User: A phenylalanine flanked by two lysines sits in a loop at this binding site on uL23c, a large ribosomal subunit protein from red algae. How does the 88-residue minibinder meet it?

Target: MILNKKISNIIDIIKYPIITDKTTKDIENNIYCFQVDKNSNKKEIKIAVENTFNVKVDKINTSIYPTKTKRVGKFKGTITKYKKAIIKLKNSYTINLFESD

Starting binder: PELTPKAKEFMRRYAGGSYTAESLERGFNYLFDKFDREPDAFTLEDAEEMLNIARYLVSIAKSKEDLKAYRLQVHKMRKVVELFREAQ

Backbone model:
Amino acid sequence: MILNKKISNIIDIIKYPIITDKTTKDIENNIYCFQVDKNSNKKEIKIAVENTFNVKVDKINTSIYPTKTKRVGKFKGTITKYKKAIIKLKNSYTINLFESD
Amino acid sequence: PELTPKAKEFMRRYAGGSYTAESLERGFNYLFDKFDREPDAFTLEDAEEMLNIARYLVSIAKSKEDLKAYRLQVHKMRKVVELFREAQ
């Protein structure tokens, strides 16, 4: 069903924001870092980010890293492996995770 | 932002009326799991409850990490609700 596929892309691709001193500084350069579904590709990640945040993506880099202790009790995620997505937005766009809306 | 009557009723059924951050997170994840297990049974009302819960969690967030995680869920559920409304 087309609706379920669109919803699944929004819900299942972007899992959790990656928040470190480095990634926090990268936001100043319009670079955002997320844990994403390990089976997703760059095209799927681009679509998810652009639709979720109404932005345009310039560049995506991905890497897979080994399973770590998960943050238990927040939101559902897998505990096997994570894919890290480093996302640069086109210059006129930002992702604001600090506003209620 | 406040929990809507529908979200309060869900939380009463699910968690006995507990509105702690932990219980609200579990309620949110219950509805998330409903979509994963039974996507055809997942409704606009479910999505609206998840959005309302996420917005409330933002208002009570105690850490920067929690705030960003809750705001991510708000962005996601706003889009999901929009998709449901466009399909109706």
């Amino acid at each position: 069903m087309i609706l379920n596929k669109k919803i699944s892309n929004i819900i299942d691709i972007i899992k959790y924001p990656i928040i470190t001193d480095k990634t926090t500084k990268d936001i100043e350069n319009n670079i955002y870092c997320f844990q994403v579904d390990k089976n997703s590709n760059k095209k799927e990640i681009k679509i998810a980010v652009e639709n979720t945040f109404n932005v345009k993506v310039d560049k995506i880099n991905t890497s897979i890293y080994p399973t770590k202790t998960k943050r238990v009790g927040k939101f559902k995620g897998t505990i096997t492996k994570y894919k890290k997505a480093i996302i640069k937005l086109k210059n006129s766009y930002t992702i604001n995770l600090f506003e209620s809306d | 932002p406040e929990l809507t009557p529908k979200a309060k009723e869900f939380m009463r059924r699910y968690a006995g009326g507990s509105y702690t951050a932990e219980s609200l997170e579990r309620g949110f994840n219950y509805l998330f799991d409903k979509f994963d297990r039974e996507p055809d049974a997942f409704t606009l009302e479910d999505a609206e409850e998840m959005l309302n819960i996420a917005r409330y969690l933002v208002s009570i967030a105690k850490s920067k990490e929690d705030l960003k995680a809750y705001r991510l869920q708000v962005h996601k559920m706003r889009k999901v609700v929009e998709l449901f409304r466009e399909a109706q």

Model: Every structure and effect described here rests on computer prediction, not measurement. That loop holds the target's Lys74, Phe75 and Lys76, and meets binder helices 2 and 4. Helix 4 also runs along a hydrophobic target surface that includes Ile7, Ile10, Ile11, Tyr16, Phe53 and Leu97.

User: What does N29E+L72I do?

Model: The binder's Asn29, in helix 2, hydrogen-bonds to the backbone of target Lys74 and Lys76, while its Leu72, in helix 4, rests on target Ile14, Tyr16 and Phe53. The predicted effect is negative, so the starting design remains the current lead. Glu29 makes no lasting contact, and Ile72 meets target Pro17, Phe34, Phe53 and Leu97. Glutamate cannot donate hydrogen bonds as asparagine does, which may matter, but either mutation could be responsible.

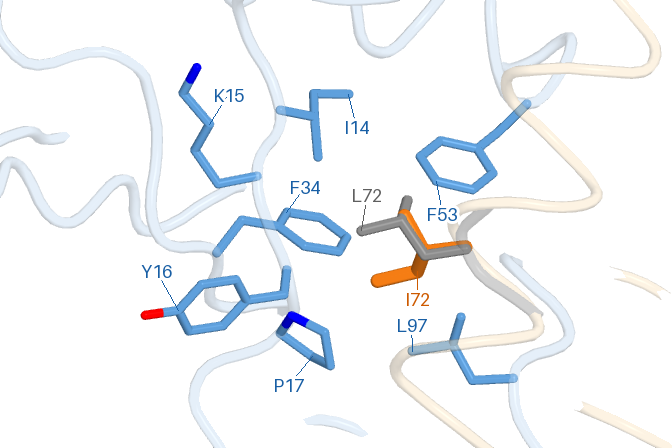
L72I is shown near target Ile14, Tyr16, Pro17 and Phe53, with the old side chain gray, the new one orange and target residues blue. In every panel, a dashed line is a polar contact in that particular model; some don't hold up in repeat predictions, and the text doesn't count them.

User: And H75Y?

Model: His75, in binder helix 4, touches target Phe53 and hydrogen-bonds to the Asn96 backbone. This mutant has a positive predicted effect and becomes the current lead. Tyr75 lies against both Phe53 and Leu97 of the target, and binder Arg71 picks up the bond to Asn96. The larger ring probably covers this hydrophobic patch better.

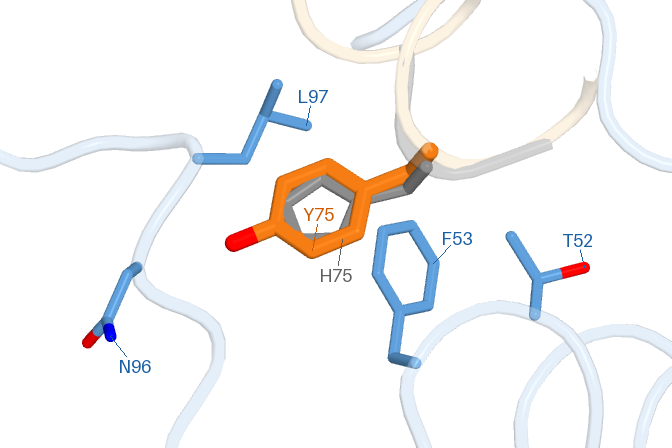
H75Y is shown with target Thr52, Phe53, Asn96 and Leu97.

User: What happens with Q73M?

Model: In the current lead, Gln73 of helix 4 only grazes target Lys15. The prediction is negative, and glutamine stays. Met73 finds no stable partner, and binder Ala69 and Phe35 lose their contacts with target Tyr16 and Ile11, respectively. The cost may come indirectly, through altered packing elsewhere.

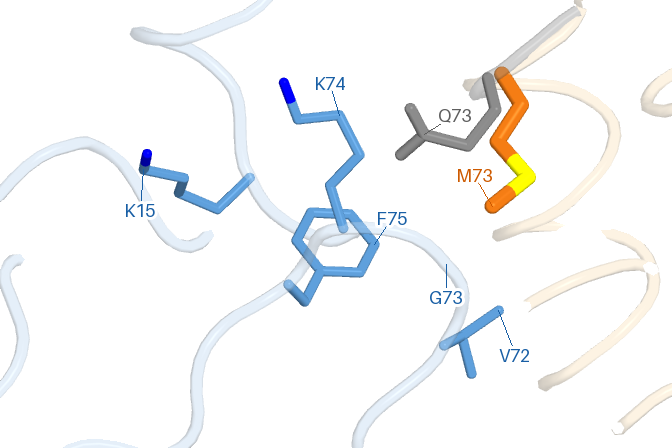
Q73M appears beside target Lys15, Lys74 and Phe75.

User: How about Y75N+K79T?

Model: Both lie in binder helix 4, Tyr75 against target Phe53 and Leu97, and Lys79 against target Ile10 and Asn51. The predicted effect is strongly negative, so neither mutation is kept. Asn75 reaches only Phe53, whereas Thr79 retains both partners and adds a hydrogen bond to the Asn51 backbone. Losing the aromatic ring is a plausible cause, though threonine also suits a helix less well than lysine.

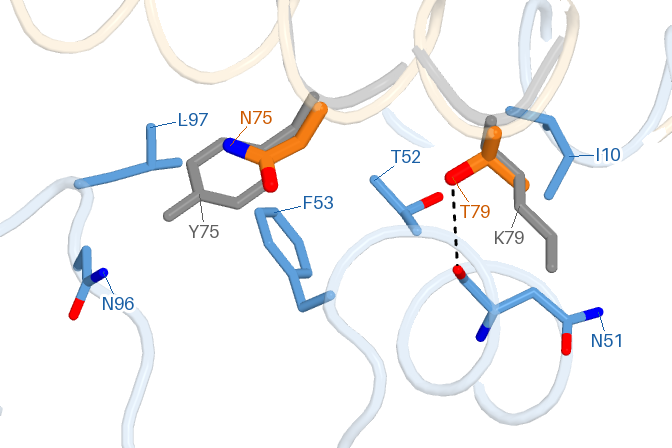
Y75N+K79T is shown with target Ile10, Asn51, Phe53 and Leu97.

User: What about P39Y+R71P?

Model: Pro39, in a binder loop, brushes target Asn4. Arg71, in binder helix 4, hydrogen-bonds to the target backbone at Asn96, Leu97 and Glu99. A large negative effect is predicted, and the current lead stands. The binder shifts position, with Tyr39 against target Asn4 and Lys5 and Pro71 scarcely reaching Leu97. Proline removes arginine's hydrogen bonds and tends to disrupt helices, making R71P the likelier cause.

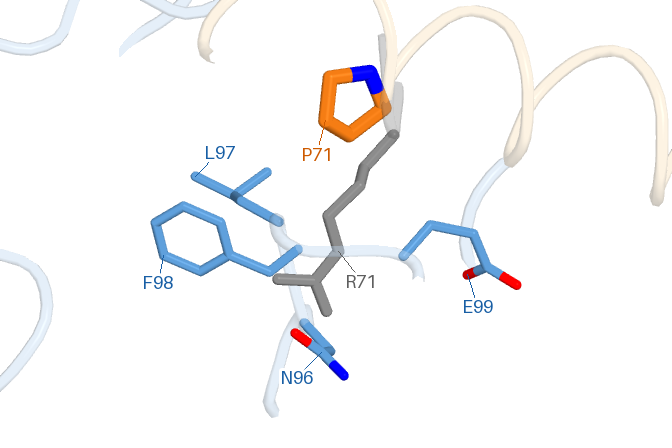
R71P is shown with target Asn96, Leu97, Phe98 and Glu99.

User: What does V80F do?

Model: Val80, in binder helix 4, nestles among target Ile7, Ile10 and Ile11. The mutant comes out strongly negative in the prediction and is set aside. Phe80 keeps Ile7 and Ile11 but loses Ile10, while binder Phe35 leaves target Ser8 and binder Asp40 loses its hydrogen bond to target Asn4. With these neighbours, the ring is probably too bulky.

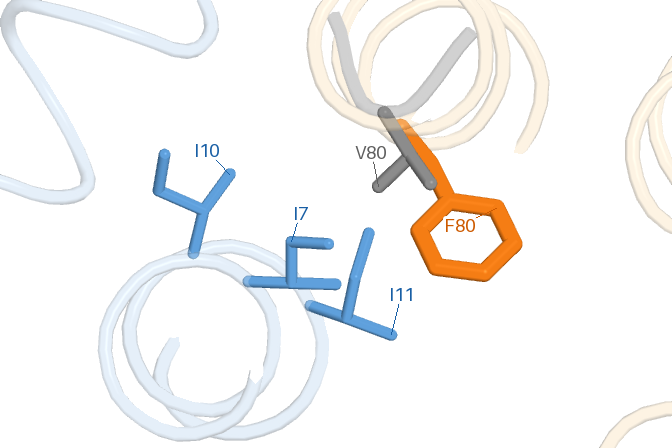
V80F appears among target Ile7, Ile10 and Ile11.

User: And K76F in the binder?

Model: The binder's own Lys76, in helix 4, lies along target Ile10 and Ile11 and hydrogen-bonds to the backbone of Ile11 and Ile14. The predicted effect is strongly negative, so lysine stays. The mutant cannot be placed reliably on the target, leaving no new contacts to interpret. Lysine likely suits this spot because it offers both a nonpolar stem and an amine for backbone carbonyls, and phenylalanine has no such donor.

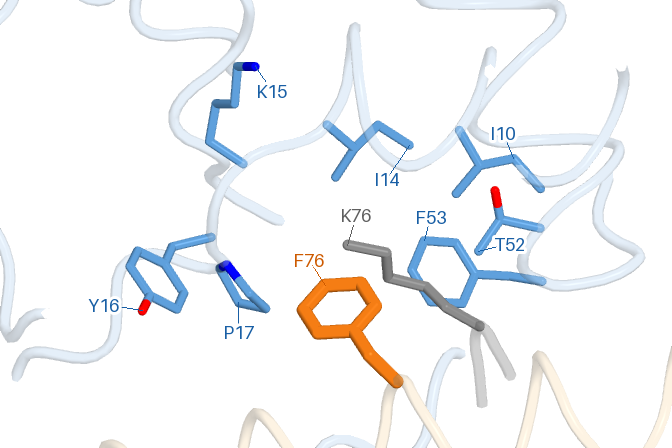
K76F is shown with target Ile10, Ile14, Thr52 and Phe53.

User: How does F28T fare?

Model: Phe28, in binder helix 2, has no consistent target contact in the current lead. The predicted effect is about neutral, and the mutation is not carried forward. Thr28 touches target Phe75, as do binder Phe32 and Leu57, but binder Phe35 and Lys76 stop packing against target Ile11. These gains and losses may cancel.

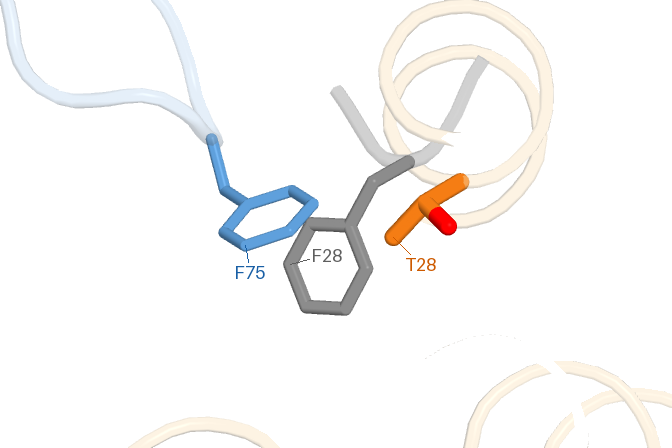
F28T is shown beside target Phe75.

User: What about F32L+K68G?

Model: Phe32, in binder helix 2, contacts target Ile11, and Lys68, in binder helix 4, lies against target Ile19 and Phe98. Here the predicted effect is positive, and both mutations join H75Y in the current lead. Leu32 touches target Ile11 and Lys76, and binder Asp36 forms a salt bridge with that lysine. Gly68 makes only glancing contacts, while binder Lys64 and Leu67 now meet Phe98. Smaller side chains may let their neighbours settle closer, but neither mutation can be credited alone.

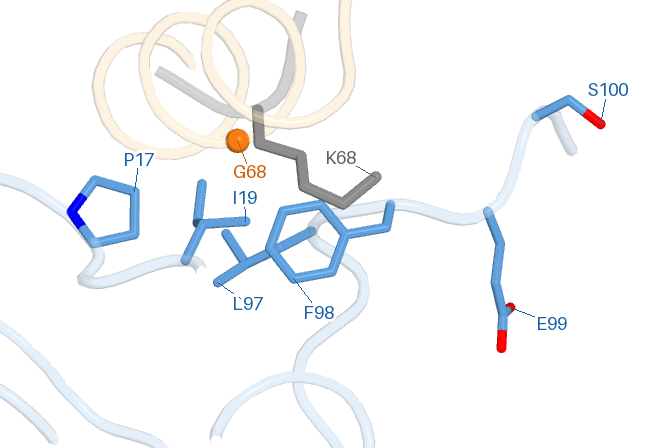
K68G appears with target Pro17, Ile19, Leu97 and Phe98.

User: What happens with D33E+L72R?

Model: Asp33, in binder helix 2, just reaches target Lys76, and binder Leu72 sits against target Ile14, Tyr16 and Phe53. The prediction is strongly negative, leaving the current lead in place. No dependable arrangement of the complex emerges. D33E is conservative, so the likelier problem is arginine's long, charged side chain in a hydrophobic pocket.

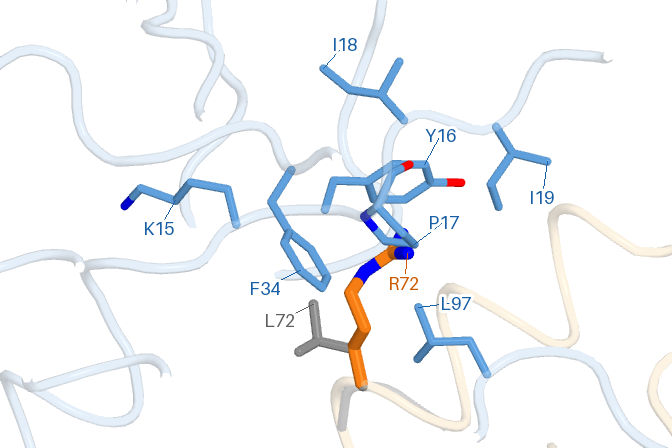
L72R, with the mutant laid onto the earlier design's pose, is shown near target Tyr16, Pro17, Phe34 and Leu97.

User: And F35R+V80F?

Model: Phe35, in binder helix 2, covers target Ile7, Ser8 and Ile11, sharing both isoleucines with binder Val80. The pair is predicted to be roughly neutral and is not adopted. Arg35 forms a salt bridge with target Asp12, and Phe80 spreads over target Asn4, Ile7, Ser8 and Ile11. Since V80F alone is strongly negative, removing the ring at 35 may make room for one at 80. The current lead also differs by F32L+K68G, however, so the comparison is imperfect.

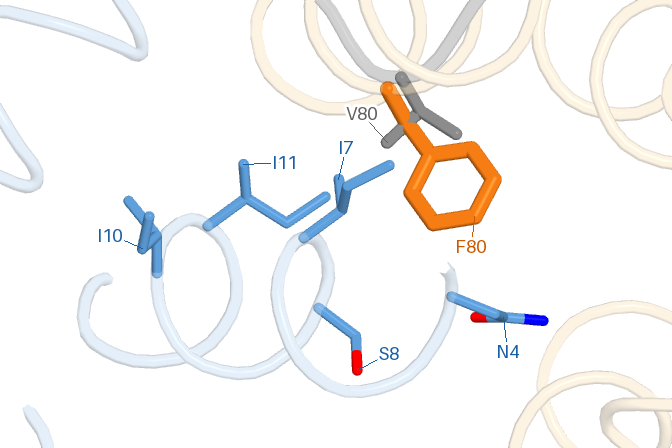
V80F is shown with target Asn4, Ile7, Ser8, Ile10 and Ile11.

User: What does E49I do?

Model: Glu49, in binder helix 3, has no regular partner on the target. The predicted effect is essentially neutral, and glutamate stays. Ile49 has no partner either, which probably explains the tolerance, although binder Glu25 and Phe28 lose contacts with the target's Phe75 loop.

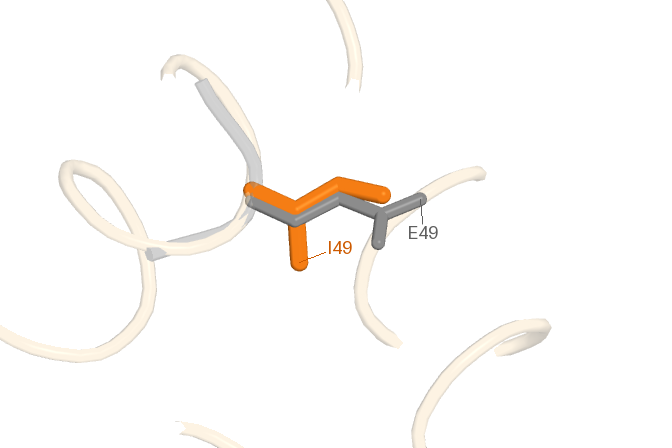
E49I is shown with no target residue close enough to draw.

User: How about F28A+D33Y?

Model: In the current lead, Phe28 leans on target Phe75, and Asp33 skims target Lys76. This mutant has a negative predicted effect and is dropped. Neither new residue holds a target contact, and target Lys74 loses its salt bridge to binder Glu25 and its backbone hydrogen bond to binder Asn29. Helix 2 seems to grip the loop less well, through either mutation or both.

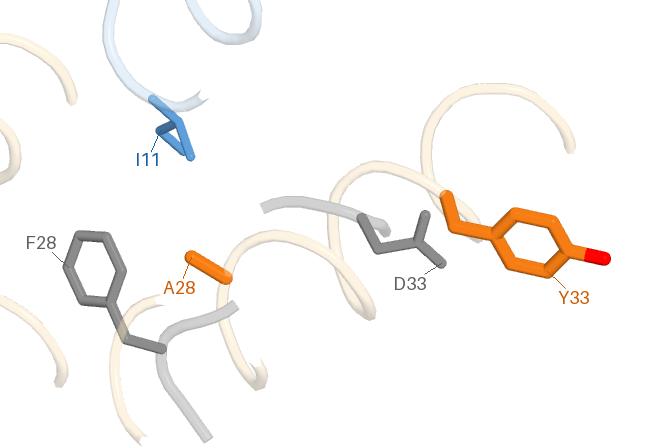
F28A+D33Y is shown near target Ile11, with the old binder laid onto the new pose.

User: And A87I?

Model: Ala87, near the end of binder helix 4, lightly touches target Leu3. The effect is predicted to be negative, so alanine is retained. Ile87 still only grazes Leu3, and binder Leu83 comes away from target Ile7. The added bulk may disturb nearby packing without supplying any of its own.

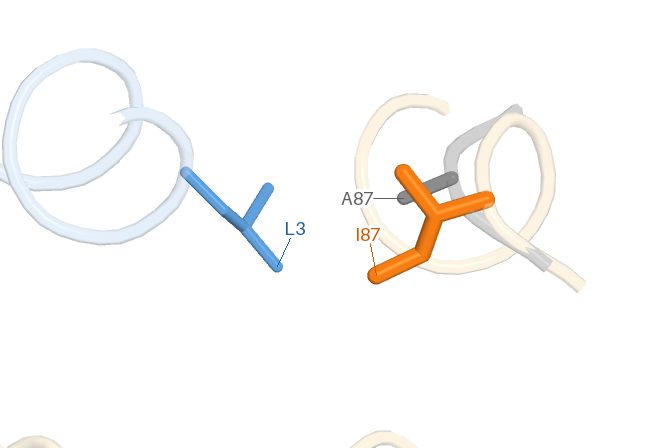
A87I appears beside target Leu3.

User: What about R71Q+K76F?

Model: Binder Arg71 touches target Leu97 and hydrogen-bonds to Asn96 and the Glu99 backbone, while binder Lys76 bonds to the backbone of target Ile11 and Ile14. The predicted effect is negative, and neither mutation is kept. Gln71 holds Leu97 and Glu99 but loses Asn96. Phe76 fits against target Ile10, Ile11, Ile14 and Thr52 without the backbone bonds. Both mutants containing K76F fall behind, suggesting that hydrophobic contact does not replace those bonds. The contacts do not explain why this pair costs less than K76F alone.

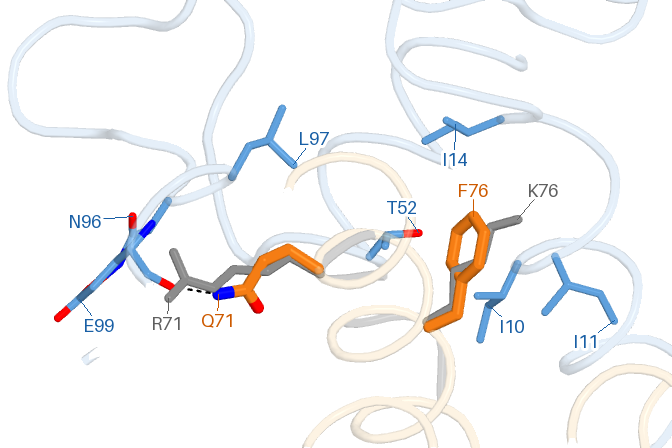
R71Q+K76F is shown with target Ile10, Ile11, Ile14, Asn96 and Glu99.

User: What happens with G68R+Q73V?

Model: Binder Gly68 only brushes target Pro17, Leu97 and Phe98, and binder Gln73 now rests on target Phe75. The predicted effect is large and negative, so the current lead holds. Arg68 reaches target Ile19 and Phe98, binder Lys64 and Leu67 lose Phe98, and Val73 has no lasting contact. Arginine may crowd out its neighbours, while valine gives up Phe75 and is a poorer helix former. Their shares cannot be separated.

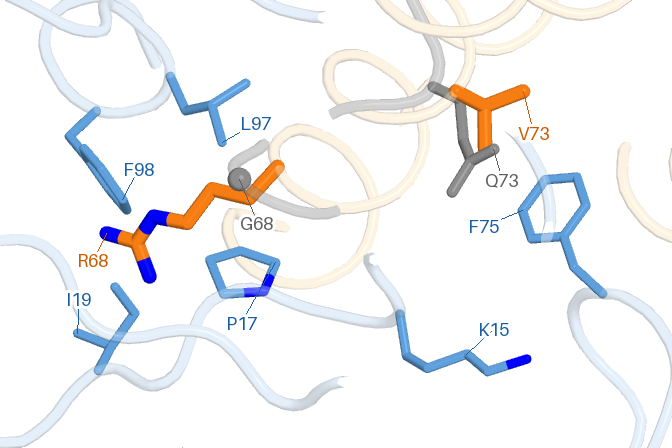
G68R+Q73V appears with target Pro17, Ile19, Phe75 and Phe98.

User: Which design comes out best overall?

Model: The one carrying F32L+K68G+H75Y, whose predicted effect relative to the start is strongly positive and whose interface is modelled with confidence.

Final binder: PELTPKAKEFMRRYAGGSYTAESLERGFNYLLDKFDREPDAFTLEDAEEMLNIARYLVSIAKSKEDLGAYRLQVYKMRKVVELFREAQ

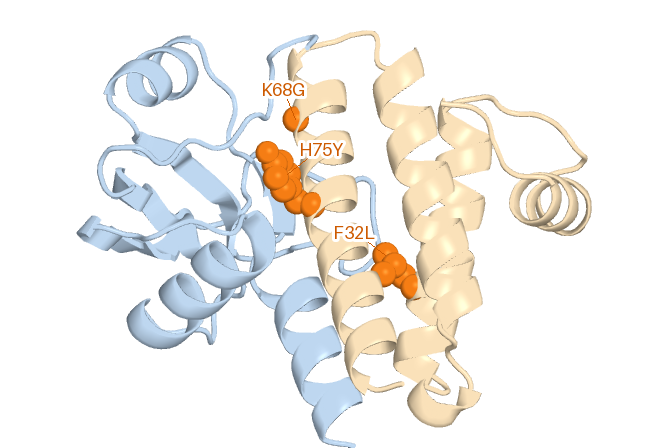
The whole final complex is shown with the target pale blue, the binder pale orange and the side chains that differ from the start as orange spheres.

User: So what does this target want from a binder?

Model: The predictions favor a helix 4 that combines fitted hydrophobic side chains with hydrogen bonds to the target's backbone. On the binder, that means leucine at 72 and tyrosine at 75 around target Phe53, a compact valine at 80 among the target's isoleucines, and long donors at Arg71 and Lys76. Binder Asn29 and Gln73 supply amide side chains at the target's Phe75 loop, with binder Glu25, Asp36 and Asp66 pairing with the flanking lysines. Leu32 and Gly68 are favored as a pair in the binder, while its position 49 tolerates isoleucine and its position 28 threonine.

The predictions disfavor phenylalanine at binder position 76, methionine at 73, isoleucine at 87, and a ring at 80 while Phe35 is present. With less certainty, because these come from paired mutations, they also argue against charge at 72 or 29, proline at 71, a small polar residue at 75 and arginine at 68.